The target is a VRR-NUC domain-containing protein from Candidatus Colwellbacteria, or possibly one domain of it.

Target sequence: MNVQDTRSPVGYMDEKFFAHPLEKRMAVMLDRKGIGYRYRVPVHVIRDGEERETEIDFILFSPIYVRGYGLVKYIEMKNKMSKSARQQQVLLKDNGYVTLIVTAKLMEVFEKNGFLERRKVPTPVAD

Starting nanobody, numbered sequentially along the chain: QVQLVESGGGLVQPGRSLRLSCAASGYTLWLHAVAWYRQAPGKQRELVASILFGGRTGYADSVKGRFTISRDNGKNTVYLQMNSLKPEDTAVYYCNVGVRQYWGQGTQVTVSS

This is the structural model for those sequences.
């Protein structure tokens, strides 16, 4: 249950600079719902046999069920879908970061129609 | 939790081969990037070989053509076949999952006459 100490959010969003208005809208929505996250998180990936550093806009402390998209932990904000956004998503997925890309259009859908899905309680799976 | 156990290291003469294994529990290896790193005394840890979610592999220039990374999804294990070993390959080899996230304890490879 314990959150990662060294990667906990620094401060609260009222004091944080958000690089893009769409990212601020997401942060507001997460805060209203009591969902903890880290913002603009450096991560390491491997591309073409070389280690590289890149960034994920939001990494949630725990995965949540997002309406229409299932279990989500990693979120990327883009004004619209593009080839570079899809390429970044593939790179991240190859490295184990399955991201949900939230475009401006999808953000409007979440704000109007709801973001969270009712949580399903799975049957415990023996590890 | 995630546990990674490396094995297969040892002392060998130059030109010989070794096969390293990285077995995981509590984690499904093929869903993530898995890599071998090595660290020689007094040097920084370096990426040696990687295998990504889709099976794409990558190698450091110093080992390309000599080392082969592979995986067995049924055994949840990743391998490093090291051929034509050189004294410069002497290091502790580490299995890594999730790029710097989870590390094994390492296995020593020593290549010496």
């Amino acid at each position: 249950m314990n959150v990662q100490d060294t990667r906990s959010p620094v401060g609260y969003m009222d004091e944080k600079f958000f690089a893009h208005p769409l990212e601020k809208r997401m942060a507001v929505m997460l805060d209203r719902k009591g969902i903890g996250y880290r913002y603009r998180v450096p991560v390491h990936v491997i591309r073409d046999g070389e280690e590289r550093e890149t960034e994920i806009d939001f990494i949630l402390f725990s995965p949540i069920y997002v309406r229409g998209y299932g279990l989500v932990k990693y979120i990327e904000m883009k004004n619209k879908m593009s080839k570079s956004a899809r390429q970044q998503q593939v790179l991240l997925k190859d490295n184990g970061y399955v991201t949900l890309i939230v475009t401006a259009k999808l953000m409007e859908v979440f704000e109007k129609n709801g973001f969270l899905e009712r949580r399903k309680v799975p049957t415990p799976v023996a590890d | 939790q995630v546990q990674l156990v490396e094995s297969g290291g040892g002392l060998v003469q130059p030109g010989r081969s070794l096969r390293l294994s990285c077995a995981a529990s509590g984690y499904t290896l093929w869903l993530h990037a898995v890599a071998w790193y090595r660290q020689a005394p007094g040097k920084q840890r370096e990426l040696v070989a990687s295998i990504l979610f889709g099976g794409r592999t990558g190698y450091a220039d110093s080992v390309k053509g000599r080392f082969t990374i592979s995986r067995d999804n049924g055994k949840n294990t990743v391998y490093l076949q090291m051929n034509s070993l050189k004294p410069e390959d002497t290091a502790v080899y580490y299995c890594n999952v999730g790029v710097r996230q989870y590390w094994g304890q390492g296995t020593q490879v020593t290549v010496s006459s």

All structures and binding effects described here are computed predictions, not experimental measurements.

## Variant 1: Arg100→Glu

Arg100→Glu, in the nanobody's CDR3, is predicted to weaken binding sharply relative to the starting design, the first incumbent. Arg100 packs against the target's His44 and Glu51, hydrogen-bonding to the histidine and forming a salt bridge with the glutamate. The variant has no reliable pose, but repulsion between the new carboxylate and Glu51 is a likely cause.

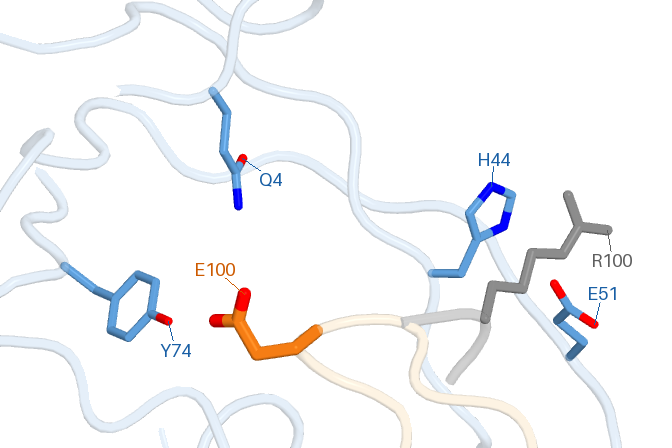
Arg100→Glu laid onto the incumbent's pose near the target's His44 and Glu51, with the old side chain gray, the new one orange and target residues blue. Throughout, dashed lines are the polar contacts of just the one model drawn; some don't hold up in repeat predictions, and the text doesn't count them.

## Variant 2: Leu52→Gln

With Leu52→Gln in CDR2, predicted affinity falls steeply. Leucine lies against both Ile46, on a target strand, and Asp94, in a target helix. The glutamine variant cannot be placed with confidence; its polar amide is probably a poor partner for the hydrocarbon side chain of Ile46.

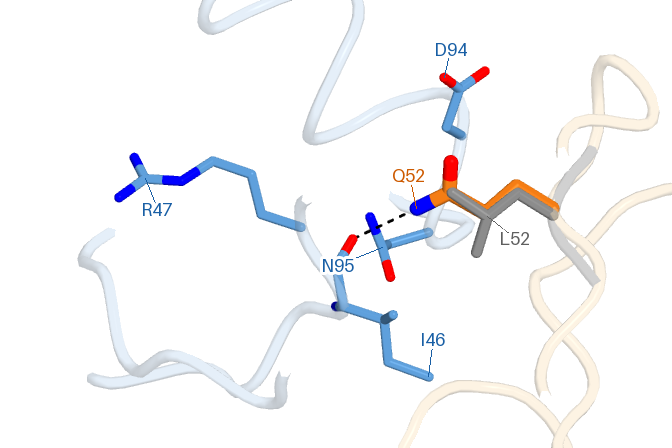
Leu52→Gln with the target's Ile46, Arg47, Asp94 and Asn95.

## Variant 3: Ala33→Arg

The CDR1 mutation Ala33→Arg brings a large predicted loss. Alanine rests its methyl group on the target's Asn95, and with arginine no dependable pose emerges. A spot where so short a side chain already reaches the target may have no room for a long, charged one.

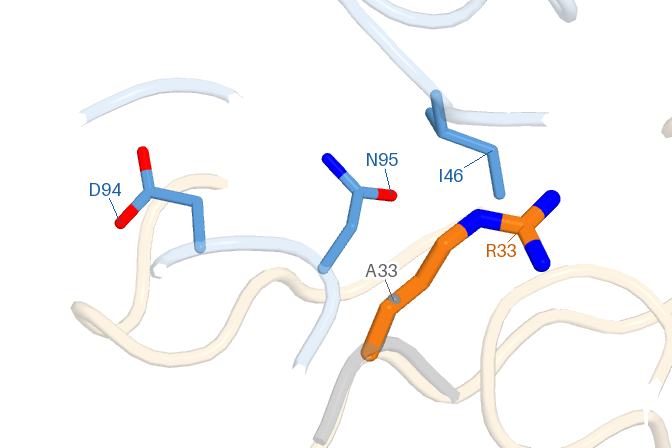
Ala33→Arg laid onto the incumbent's pose near the target's Ile46, Asp94 and Asn95.

## Variant 4: Val99→Ser

Val99→Ser, in CDR3, lowers predicted affinity greatly. Valine nestles against the target's His44, Val45, Ile46 and Glu51, all strand residues. The variant's pose is uncertain, but serine is smaller and polar, so it plausibly gives up that packing and leaves a hydroxyl in partly nonpolar surroundings.

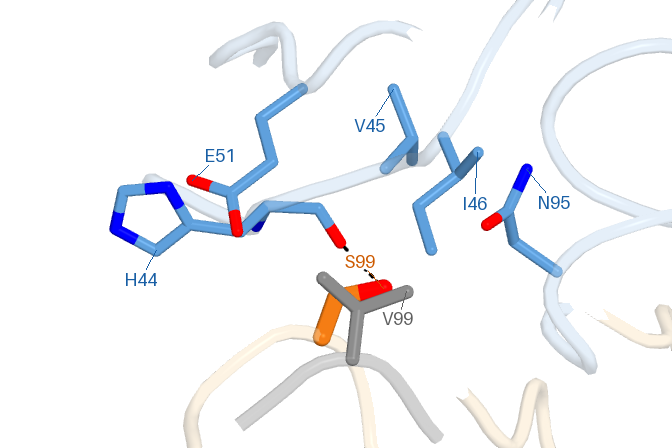
Val99→Ser with the target's His44, Val45, Ile46, Glu51 and Asn95.

## Variant 5: Val99→Ile

Val99→Ile is predicted to weaken binding, though less than serine does. Isoleucine keeps valine's branched, nonpolar character and adds a carbon, yet it yields no trustworthy pose. This suggests that the fit against the target's strands is snug and that hydrophobicity alone is not enough.

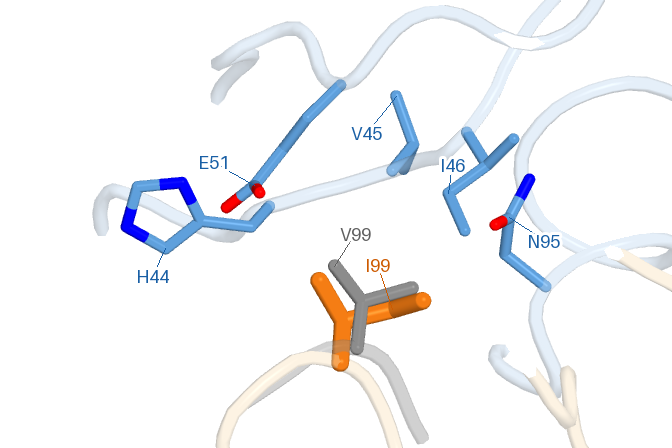
Val99→Ile with the target's His44, Val45, Ile46, Glu51 and Asn95.

## Variant 6: Phe53→Ser

Phe53→Ser, in CDR2, raises predicted affinity, and the variant becomes the incumbent. Phenylalanine packs against the target's Lys93 and Asp94, with a main-chain hydrogen bond to the backbone of Asp94. Serine keeps that bond and the packing on Asp94, and trades packing on Lys93 for a hydrogen bond to its backbone. This charged stretch of helix seems to suit a compact residue better than an aromatic ring.

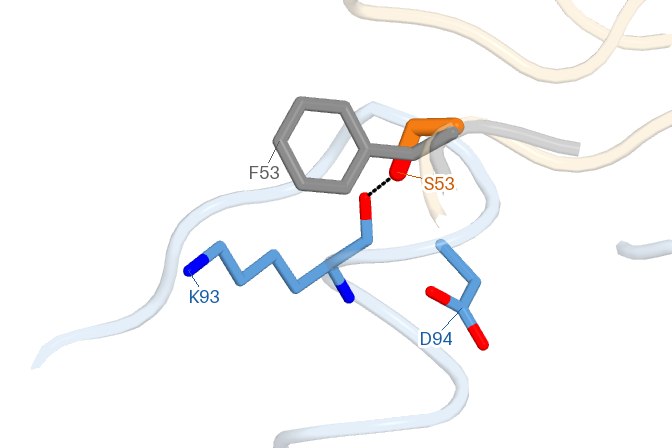
Phe53→Ser with the target's Lys93 and Asp94.

## Variant 7: Val99→Ala

Predicted affinity falls with Val99→Ala. Alanine still touches the target's His44 but no longer reaches Val45, Ile46 or Glu51, and the nanobody's Ser53 stops packing on Asp94. With smaller and larger replacements both faring worse, valine appears well matched to the available space.

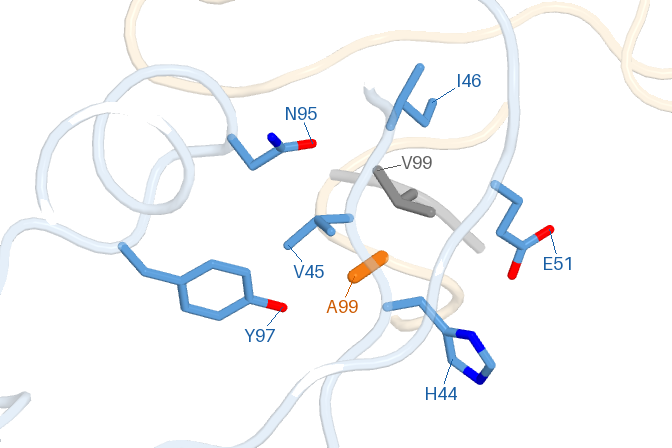
Val99→Ala with the target's His44, Val45, Ile46, Glu51, Asn95 and Tyr97.

## Variant 8: Gly54→Ser

Gly54→Ser, in CDR2, gives a predicted gain and joins Ser53 in the new incumbent. Glycine only grazes the target's Asp94, whereas serine hydrogen-bonds to it through both backbone and side chain. A short hydroxyl is a natural partner for a carboxylate, and replacing glycine may also steady the loop.

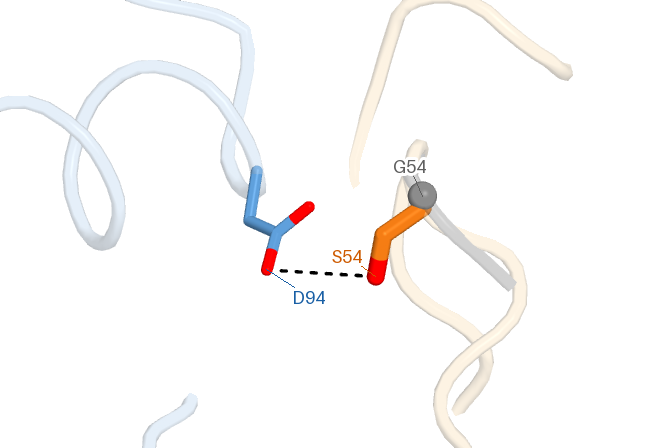
Gly54→Ser with the target's Asp94.

## Variant 9: Ser50→Ile

The CDR2 mutation Ser50→Ile is predicted to weaken binding severely. Serine sits against the target's Ile46, which might seem to invite a hydrophobic partner, but the variant has no convincing pose. Crowding is a reasonable explanation, since the nanobody's Leu47 and Leu52 already lean on that same isoleucine.

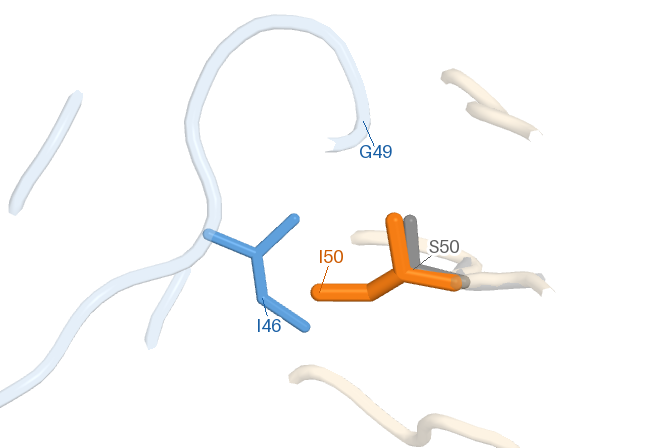
Ser50→Ile laid onto the incumbent's pose near the target's Ile46 and Gly49.

## Variant 10: Gly58→Asn

Gly58→Asn, also in CDR2, leaves predicted affinity about the same, so the incumbent stays. Glycine hardly meets the target's Gly49, while asparagine packs against both Asp48 and Gly49. Meanwhile the nanobody's framework Leu47 loses its contact with Ile46, and the two changes may cancel.

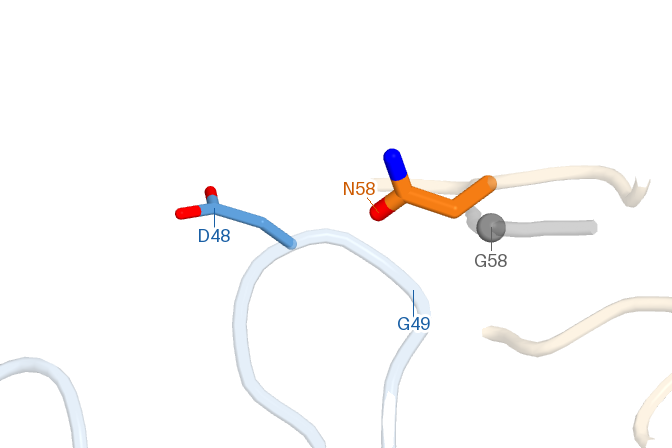
Gly58→Asn with the target's Asp48 and Gly49.

## Variant 11: Leu52→Thr

A large predicted loss follows Leu52→Thr. Threonine retains leucine's contact with the target's Asp94 but not with Ile46, and the nanobody's Leu47 loses Ile46 as well. The shorter, more polar side chain apparently cannot span the strand and the helix.

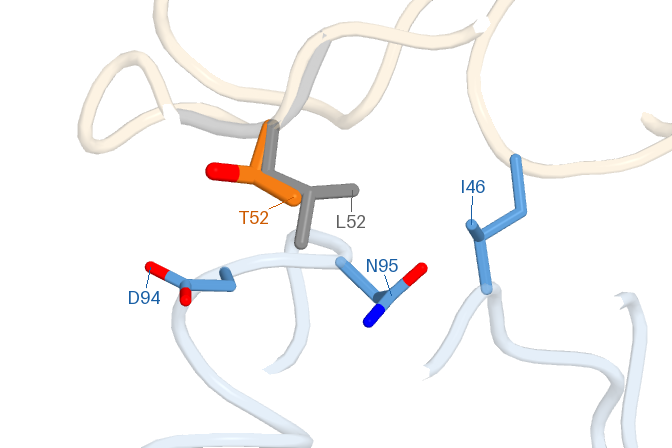
Leu52→Thr with the target's Ile46, Asp94 and Asn95.

## Variant 12: Arg100→His

Arg100→His makes little difference to predicted binding and is not kept. Histidine gives up arginine's contacts with the target's His44 and replaces the salt bridge to Glu51 with a hydrogen bond, still packing there. The nanobody's Tyr37 gains packing on Glu51 as Val99 loses it. The salt bridge thus looks dispensable if the residue can still pair with Glu51, which glutamate is ill suited to do.

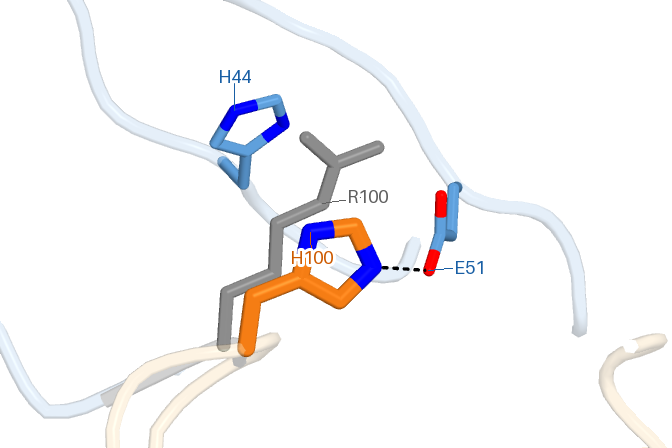
Arg100→His with the target's His44 and Glu51.

## Variant 13: Leu52→Ala

Leu52→Ala sends predicted affinity far below the incumbent's. No pose is well supported, but a methyl group is unlikely to reach both the target's Ile46 and Asp94. Taken with glutamine and threonine, this suggests that the position needs leucine's length and its nonpolar character together.

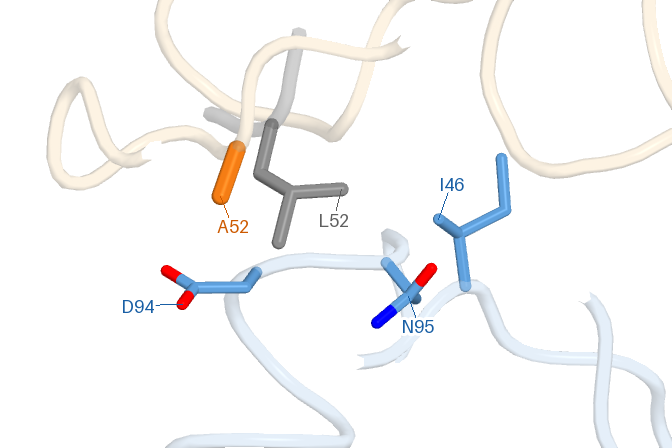
Leu52→Ala with the target's Ile46, Asp94 and Asn95.

## Variant 14: Ser53→Val

Ser53→Val is predicted to strengthen binding, and this variant, which retains Ser54, takes over as incumbent. By now Ser53 hydrogen-bonds to the target's Asp94 as well as to the backbone of Lys93. Valine loses these side-chain bonds, keeps the backbone pairing and packing with Asp94, and gains a further bond from its own backbone to that aspartate. The hydroxyl is evidently not required; a compact, branched residue may position the main chain better than either serine or bulky phenylalanine.

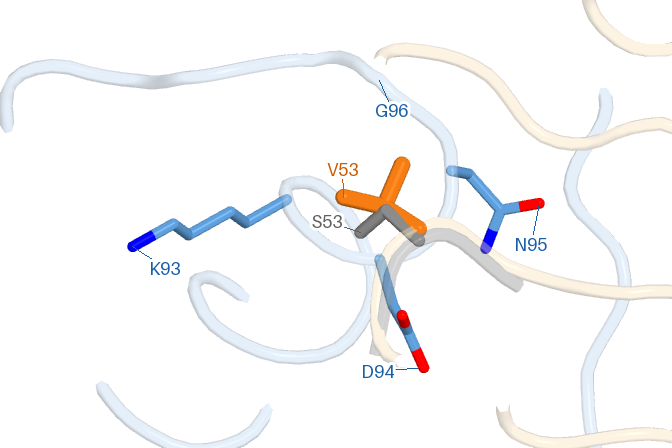
Ser53→Val with the target's Lys93, Asp94, Asn95 and Gly96.

## Variant 15: Ser54→Lys

For Ser54→Lys, the result is a predicted loss. Lysine keeps the backbone hydrogen bond to the target's Asp94 and packs against it, but loses serine's side-chain bond and forms no salt bridge. The nanobody's Arg56 also loses the salt bridge it makes with Asp94 in the incumbent. Adding a positive charge near an acid can backfire, here perhaps by displacing an existing partner.

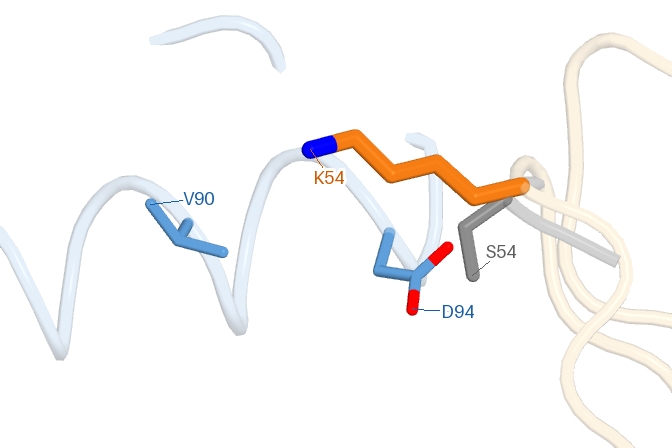
Ser54→Lys with the target's Val90 and Asp94.

## Variant 16: Tyr59→Trp

Predicted affinity holds roughly level with Tyr59→Trp in CDR2, and the incumbent stands. Both rings merely brush the target's Gly49, so the larger one presumably finds no extra surface to bury.

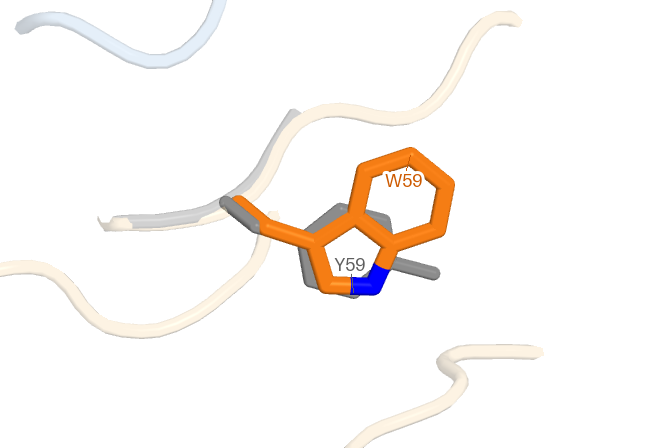
Tyr59→Trp, with no target residue close enough to be drawn.

## Variant 17: Leu31→Ser

Leu31→Ser, in CDR1, is essentially neutral for predicted binding and is not adopted. Leucine and serine each make only glancing contact with the target's Gly96, which probably explains why size and polarity matter so little here.

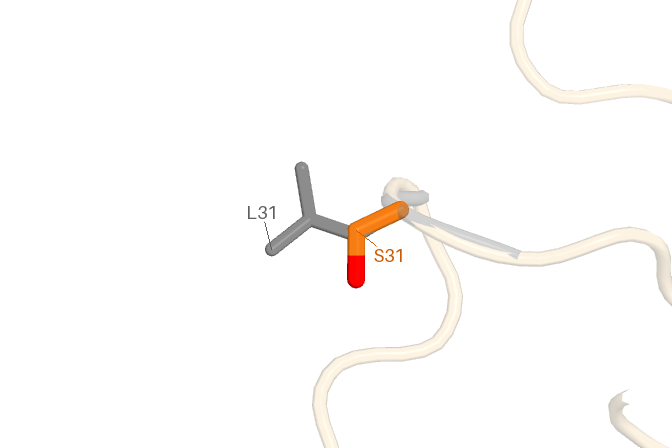
Leu31→Ser, with no target residue close enough to be drawn.

## Variant 18: Tyr59→Arg

Tyr59→Arg produces no clear predicted gain or loss, leaving the incumbent in place. Tyrosine's faint touch on the target's Gly49 gives way to no persistent contact at all. As with tryptophan, the result suggests that this side chain contributes little to the interface.

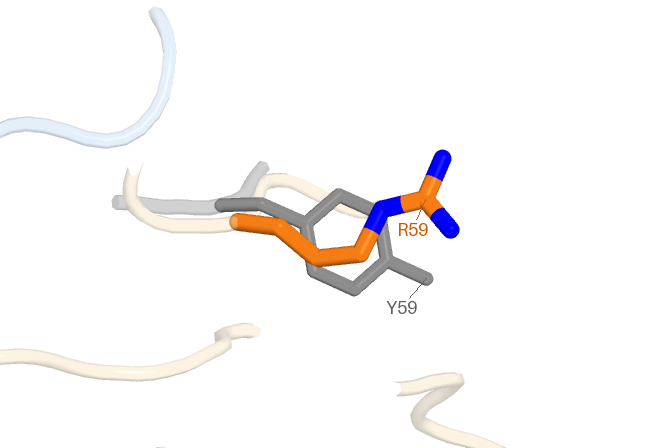
Tyr59→Arg, with no target residue close enough to be drawn.

## What the target favors

The best design overall is variant 14, carrying Phe53→Val (by way of serine) and Gly54→Ser. It is predicted to bind far more strongly than the starting nanobody, and its interface is modelled with confidence.

Final sequence: QVQLVESGGGLVQPGRSLRLSCAASGYTLWLHAVAWYRQAPGKQRELVASILVSGRTGYADSVKGRFTISRDNGKNTVYLQMNSLKPEDTAVYYCNVGVRQYWGQGTQVTVSS

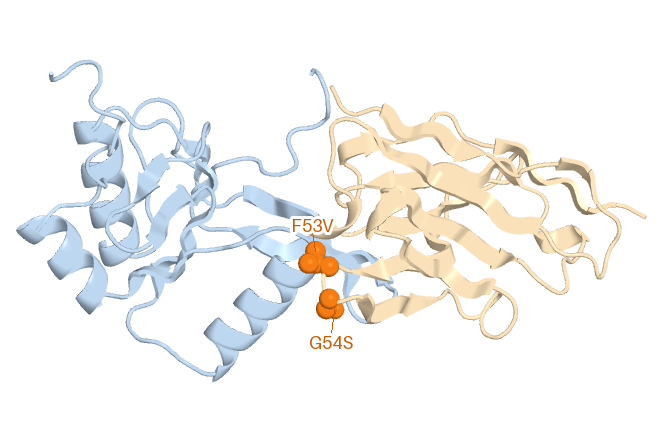
The final complex, with the target pale blue, the nanobody pale orange and the side chains that differ from the start as orange spheres.

The predictions favor a closely fitted, mostly nonpolar surface against the target's strands. Nanobody Val99 covers His44, Val45, Ile46 and Glu51, while Leu52 links Ile46 to the helix at Asp94; every replacement tried at either position lowers predicted affinity. The target's Glu51 prefers a hydrogen-bond donor at nanobody position 100, with arginine and histidine about equal. Framework Tyr37 bonds to Glu51, framework Leu47 packs on Ile46 and Glu50, and CDR3 Gln101 bonds to Tyr97, though none of these is tested by mutation.

The predicted gains all arise around the target's Asp94. It favors a compact residue at nanobody position 53, valine being the best tried, with its backbone bonded to the aspartate. Serine at 54 adds a short hydrogen-bonding side chain, and Arg56 supplies the salt bridge.

The predictions argue against bulky replacements for the nanobody's Ala33 and Ser50, smaller or polar residues at 52 and 99, extra bulk at 99, an acid at 100 and lysine at 54. Positions 31, 58 and 59 tolerate the mutations tried but offer no predicted gain.